# Editing a nanobody against a Parcubacteria OB domain

The target is an OB domain-containing protein from the Parcubacteria group, possibly just one domain of it: MKHIGETASVRGVLVDAYTSASGTVFLDFCKNYKTCPFSGVIFADDAEQFGDLSRYAGTSITLTGKIVSYEGRAEIVLSSPSQLSQ

The starting nanobody (VHH) is: QVQLQESGGGLVQAGGSLRLSCAASGSTFSIKEMGWYRQAPGKLRELVAAISSRGIINYADSVKGRFTISRDNAKNTVYLQMNSLKAEDTAVYYCNALRYTEDTLTDYWGQGTQVTVSS

Co-folded model of the target and the binder:
């Protein structure tokens, strides 16, 4: 996976902010998240800081953060709302 | 690496209780959450309960009020207290840990422990 471990900014149209049953939030930028090369991830410990992320659905947003590998896909981990901008 | 060892499964009558334990060993300091999932025959694996490193807890609706997840940080162990058990709780229960390092987010799974609820 290119640039794992680097800090990057990625911009896209948010399709969905999905909260898993365990409380981890995924920010999906594709209609089929399984085929999407990229998503954002917010751990349960940090999710309350972000408020209602559904307000961003259908809008273009920028995520800035470290790129990590999860199940063969690139993710940007967000721990603060400052990492998300319109 | 993280190794997870479940214990506490078994056969119990409906209305009874069981307590599952999952001991984590290895590189445990970077675990972001631990939890319990279950899979019954012909069903998809589903969350039962999860607890984050800061103590945020989430339960499946089907177990709320009956099951309690807790954690002993000194032993790196999570517990699932299962009360008022029903036949539909019969499943293999798997411990899960989500570990985050600088570059990698990884799920670890235990081998599973069978819980069987009889009437």
């Amino acid at each position: 996976m290119k640039h794992i471990g680097e800090t990057a900014s990625v911009r896209g149209v948010l399709v969905d902010a999905y909260t898993s049953a365990s409380g981890t939030v995924f920010l999906d930028f594709c209609k089929n998240y399984k085929t999407c090369p990229f998503s954002g991830v917010i751990f349960a410990d940090d999710a309350e800081q972000f408020g209602d992320l559904s307000r961003y659905a259908g809008t273009s947003i920028t995520l800035t953060g470290k790129i990590v590998s999860y199940e063969g896909r690139a993710e940007i981990v967000l721990s603060s709302p400052s990492q998300l901008s319109q | 690496q993280v190794q997870l060892q479940e214990s506490g499964g078994g056969l119990v009558q409906a209305g009874g209780s069981l307590r599952l334990s999952c001991a984590a060993s290895g590189s445990t300091f970077s675990i972001k959450e631990m939890g319990w999932y279950r899979q019954a025959p012909g069903k998809l694996r589903e969350l039962v309960a999860a607890i984050s490193s800061r103590g945020i807890i989430n339960y499946a609706d089907s177990v709320k009020g009956r099951f309690t997840i807790s954690r002993d940080n000194a032993k790196n162990t999570v517990y699932l207290q299962m009360n008022s058990l029903k036949a539909e709780d019969t499943a293999v229960y798997y411990c899960n840990a989500l570990r985050y390092t600088e570059d990698t987010l990884t799920d670890y799974w235990g081998q599973g422990t069978q819980v069987t609820v009889s009437s």

The site spans target strands (including Val41, Lys66 and Val68 to Tyr70), loops (Ile4, Ala21, Ser22, Phe43) and helical Ala44 and Asp45. Numbering is sequential along each chain, with no antibody scheme. All structures and binding effects here are computed, not measured, and may be mistaken.

Each candidate is compared with the reference, the best design so far. Edited residues always belong to the nanobody.

## Glu102Ile

This edit replaces a CDR3 acid with a hydrophobic residue. The starting design has no reliable docked position, so Glu102 has no assignable partners. Predicted affinity is lower, and the edit is dropped. The candidate does not dock reliably either, leaving no contacts to explain why.

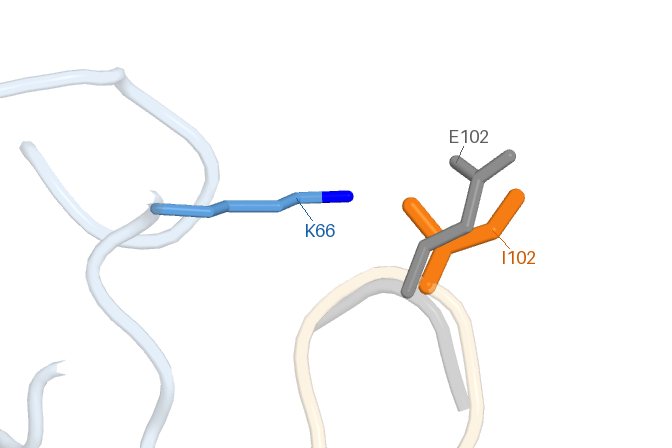
Glu102Ile near target Lys66, with the old side chain gray, the new one orange and target residues blue. The close-ups each come from a single predicted structure, whose polar contacts are dashed; some don't hold up in repeat predictions, and the text doesn't count them.

## Asp107Ser

Asp107, another CDR3 acid without assignable partners, becomes a small alcohol. Predicted affinity hardly moves, and the reference stays. The binding mode remains unresolved.

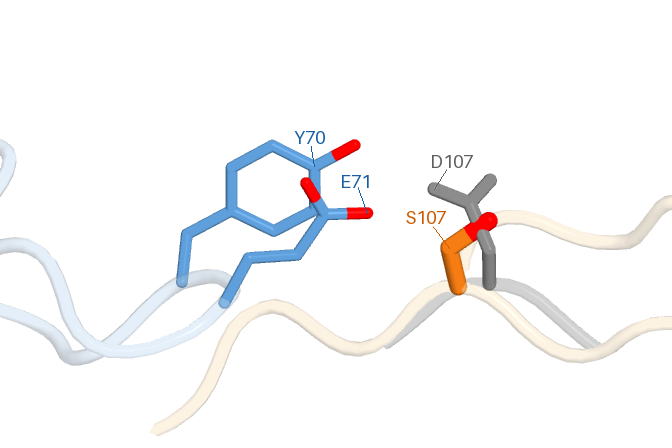
Asp107Ser with target Tyr70 and Glu71.

## Arg54Lys and Leu105Ile

Both edits are conservative, one in CDR2 and one in CDR3, and neither old residue has defined contacts. Together they are expected to help greatly, and this becomes the reference.

A credible complex now appears. Lys54 rests against target Asp45 and makes a backbone hydrogen bond to it. Ile105 nestles against target Phe43, Val68 and Tyr70, while its backbone pairs with that of Ser69. Beta-branched isoleucine favors an extended backbone, which may suit this pairing, although the credit cannot be split between the edits.

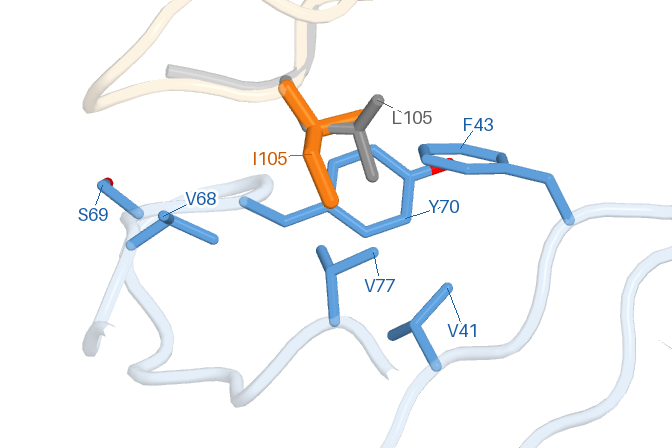
Leu105Ile with target Val41, Phe43, Val68, Ser69, Tyr70 and Val77.

## Ser53His, Leu98Phe and Ile105Val

Ser53 hydrogen-bonds to target Asp45, Leu98 lies against Phe43 and Tyr70, and Ile105 holds the contacts just described. Predicted affinity falls sharply, so the reference stands. Reliable docking is lost. A larger residue at 98 and a smaller one at 105 may spoil the hydrophobic fit, though His53 could also contribute.

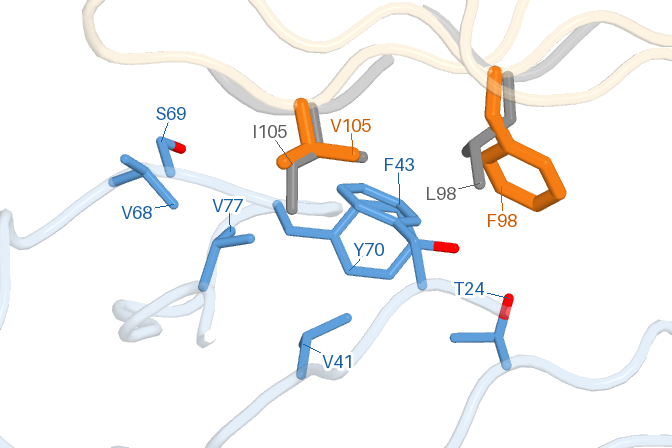
Ile105Val and Leu98Phe with target residues including Phe43, Val68 and Tyr70.

## Ser53Arg and Thr104Val

Ser53 again gives up its hydroxyl, which bonds to target Asp45, while Thr104 only grazes Val68 and Ser69. The pair is expected to make little difference and is not kept. Arg53 makes a backbone hydrogen bond to Asp45 and Val104 remains peripheral, so the interface changes little.

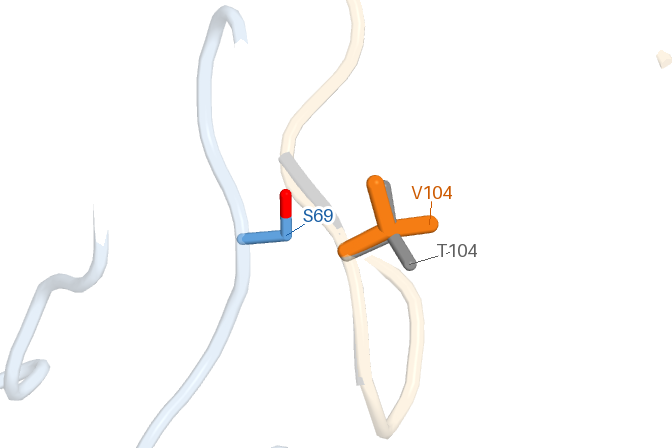
Thr104Val beside target Ser69.

## Tyr100Leu

In CDR3, Tyr100 sits against target Phe43, Val68 and Val77. Shrinking it to leucine is expected to help, and the edit is carried forward. Leu100 keeps only the Phe43 contact, and nanobody Asp103 loses its salt bridge to target Lys66, so the contacts do not explain the gain. Perhaps leucine fits this nonpolar patch with less strain.

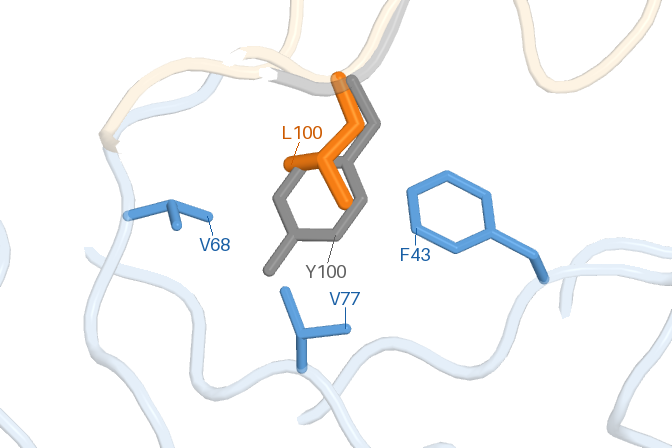
Tyr100Leu with target Phe43, Val68 and Val77.

## Ser52Thr, Leu98Ile and Glu102Leu

Ser52 hydrogen-bonds to target Asp45, Leu98 contacts Phe43 and Tyr70, and Glu102 holds Lys66 through a salt bridge and a backbone hydrogen bond. This candidate has lower predicted affinity and is set aside.

Thr52 keeps its bond and adds packing against Asp45. Ile98, however, loses Tyr70 and only brushes Phe43, while Leu102 retains just the backbone bond. Either loss could account for the decline.

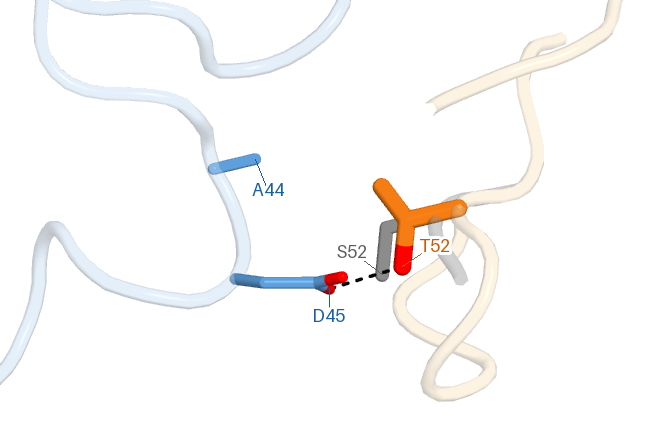
Ser52Thr with target Ala44 and Asp45.

## Thr104Val

This time the edit comes alone, at a residue that skims target Val68 and Ser69. It is expected to hurt, so Thr104 stays. Valine makes the same faint contacts, which offer no explanation. A hydroxyl may simply suit this marginal position better than a methyl.

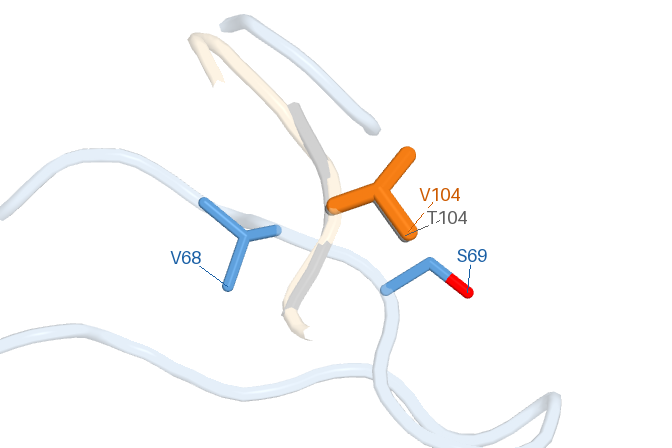
Thr104Val with target Val68 and Ser69.

## Ser53Arg, Asp103Asn and Thr104Val

In the current reference, Ser53 only grazes target Asp45, and Thr104 is similarly marginal at Val68 and Ser69. Asp103 leans on Ile4 and pairs its backbone with Ser69. Predicted affinity is essentially level, and the reference is unchanged. All these contacts persist. Since Val104 alone is unfavorable, one or both companion edits may offset it.

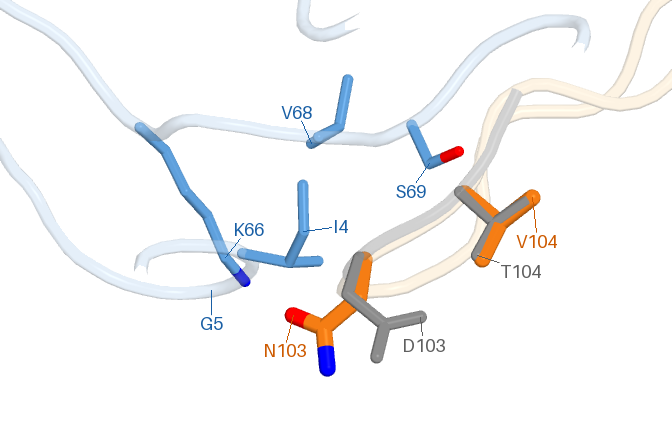
Asp103Asn and Thr104Val with target Ile4, Gly5, Lys66, Val68 and Ser69.

## Ser52Arg, Leu98Val and Ile105Arg

Ser52 supplies a hydrogen bond to target Asp45, while Leu98 and Ile105 both cover Phe43 and Tyr70. These edits are expected to hurt badly and are discarded. No dependable complex emerges. Burying the charge of Arg105 in a hydrophobic patch is a plausible cause, but Val98 also has less reach and Arg52 adds considerable bulk.

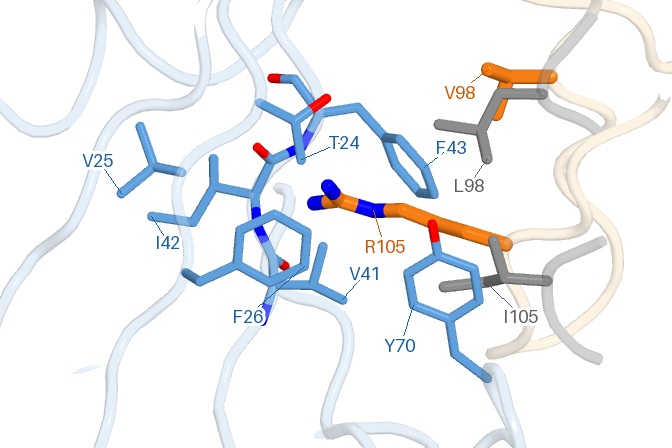
Ile105Arg and Leu98Val, overlaid on the earlier design's pose, with target residues including Val41, Phe43 and Tyr70.

## Ile56Val and Asp103Asn

CDR2's Ile56 lightly touches target Ala44 and Asp45, and Asp103 contacts Ile4 and the Ser69 backbone. No real change in affinity is predicted, and neither edit is adopted. Val56 settles against Ala44, while Asn103 keeps the old contacts and adds a hydrogen bond to Lys66. An extra bond need not bring a net gain, perhaps because exposed groups already bond to water.

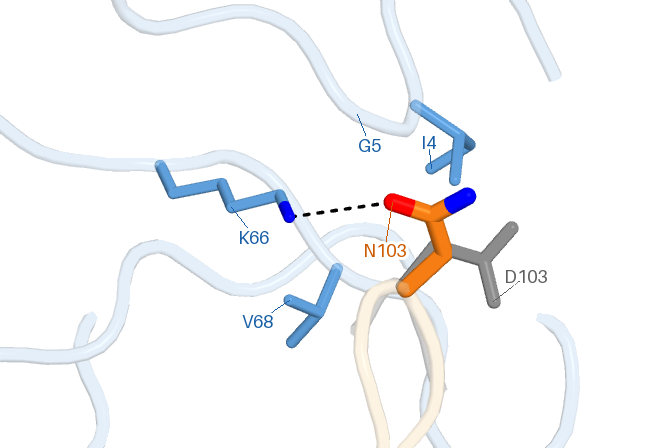
Asp103Asn with target Ile4, Gly5, Lys66 and Val68.

## Thr28Val, Leu98Phe and Asp103Val

Thr28 in CDR1 has no lasting target contact. Leu98 spans target Phe43 and Tyr70, and Asp103 meets Ile4 and Ser69. Predicted affinity is much lower, and the reference holds.

Val28 stays uninvolved and Val103 preserves the old contacts, but Phe98 touches only Tyr70. Nanobody Leu100 gains target Val77, while Glu102 loses its backbone bond to Lys66. The larger ring may be displacing CDR3, though it is not tested alone.

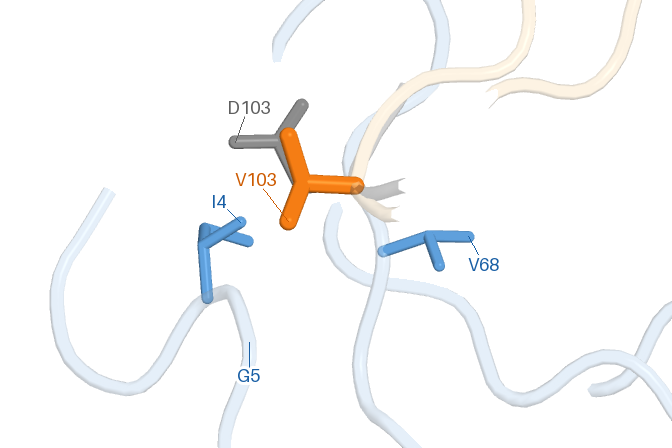
Asp103Val with target Ile4, Gly5 and Val68.

## Leu98Tyr, Glu102Ser and Asp103Ile

All three edits fall in CDR3, where Leu98 meets target Phe43 and Tyr70, Glu102 engages Lys66, and Asp103 lies along Ile4 and Ser69. A large loss of affinity is predicted, so none is kept. The nanobody no longer docks convincingly. An aromatic residue at 98 again accompanies a steep drop, although removing both acids near Lys66 may also matter.

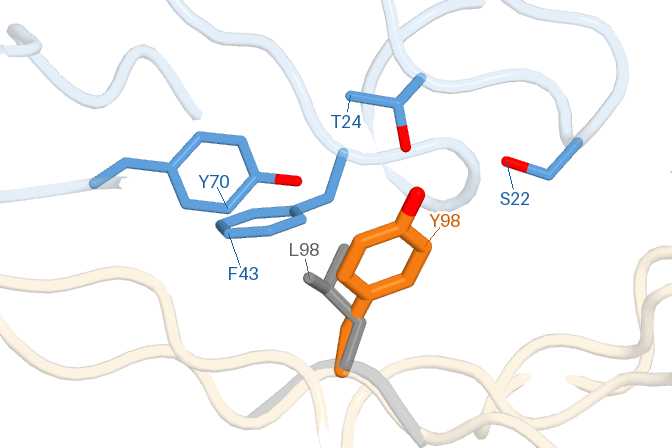
Leu98Tyr, overlaid on the earlier design's pose, with target Ser22, Thr24, Phe43 and Tyr70.

## Ala50Thr

Ala50 in CDR2 sits against target Ser22. Enlarging it lowers predicted affinity, and alanine stays. Thr50 still contacts Ser22, and nanobody Leu100 picks up target Val77, so no lost contact explains the result. There may be too little room for a branched side chain.

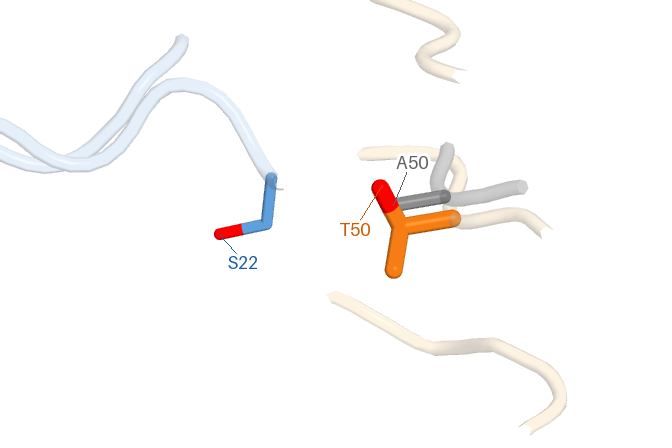
Ala50Thr beside target Ser22.

## Glu33Leu, Ser53Leu and Ile105Tyr

CDR1's Glu33 hydrogen-bonds to target Ser22 and Thr24, Ser53 brushes Asp45, and Ile105 fills the patch of Phe43, Val68 and Tyr70. The combination is expected to hurt severely and is dropped. Its binding mode is unresolved. Tyrosine may be too large for the space at 105, and Leu33 would put a nonpolar group against target hydroxyls.

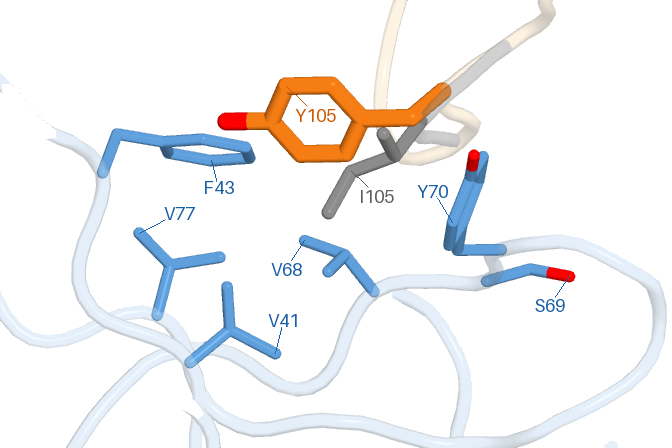
Ile105Tyr with target residues including Val41, Phe43, Val68 and Tyr70.

## Lys32Tyr and Asn58Thr

Lys32 in CDR1 lies against target Phe43. Asn58 in CDR2 rests on Ser22 and hydrogen-bonds to its backbone. Predicted affinity drops steeply, leaving the reference in place. The nanobody docks differently, with Tyr32 making no stable contact and Thr58 touching Ala21. One or both original residues probably help set the orientation.

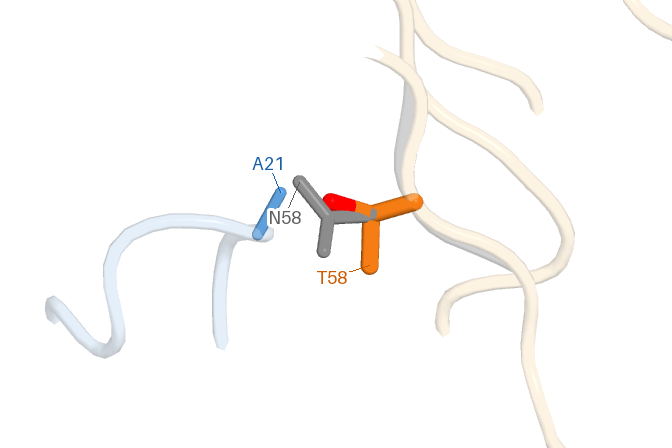
Asn58Thr near target Ala21, with the old binder overlaid on the new pose.

## Glu33Thr, Ser53Arg and Glu102Asn

Glu33 bonds to target Ser22 and Thr24, Ser53 grazes Asp45, and Glu102 has its salt bridge and backbone bond to Lys66. Predicted affinity is higher, and this candidate becomes the reference.

Thr33 only brushes Ser22 and Ala44, and Arg53 stays marginal at Asp45. Asn102 keeps the backbone bond and replaces the salt bridge with a hydrogen bond, while nanobody Ile105 now also reaches target Val41. Shedding acidic groups may reduce the cost of stripping away water and let CDR3 settle closer, but no edit is isolated.

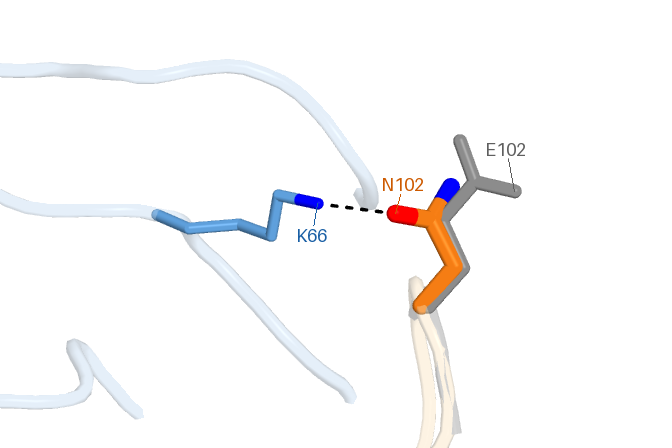
Glu102Asn beside target Lys66.

## What the target wants

The best design carries Glu33Thr, Ser53Arg, Arg54Lys, Tyr100Leu, Glu102Asn and Leu105Ile. It has a confidently modelled interface and far higher predicted affinity than the start.

Its sequence is: QVQLQESGGGLVQAGGSLRLSCAASGSTFSIKTMGWYRQAPGKLRELVAAISRKGIINYADSVKGRFTISRDNAKNTVYLQMNSLKAEDTAVYYCNALRLTNDTITDYWGQGTQVTVSS

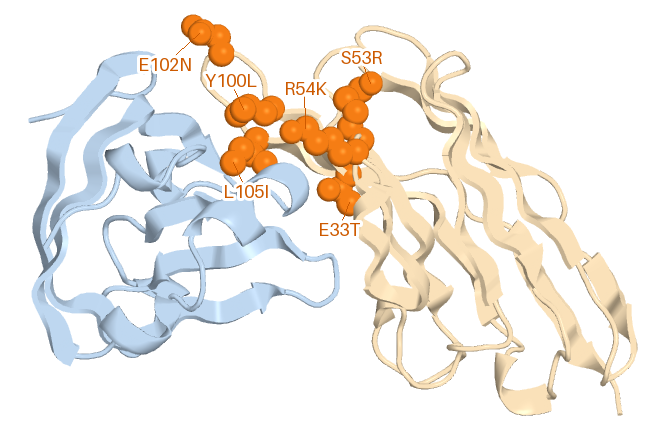
The final complex, with the target pale blue, the binder pale orange and side chains that differ from the start as orange spheres.

The predictions favor medium-sized aliphatic side chains over the target's hydrophobic patch. Nanobody Leu98 covers Phe43 and Tyr70, Leu100 here reaches Phe43, Val68 and Val77, and Ile105 contacts Val41, Phe43, Val68 and Tyr70. Lys32 also flanks Phe43, and the backbones of 103 and 105 pair with target Ser69.

Around that core, they favor polar partners: Ser52 and the Lys54 backbone for target Asp45, and Asn102 for Lys66, where a salt bridge appears dispensable. Target Ser22 is met by small Ala50, Asn58 and framework Leu47.

The clearest things to avoid are Thr50 and Val104, each predicted to hurt alone. Every candidate that replaces Leu98 or Ile105 also fares worse, as does the one replacing Lys32 and Asn58, though always with several edits together. The predictions therefore favor keeping those residues and avoiding aromatic bulk or charge in the hydrophobic core.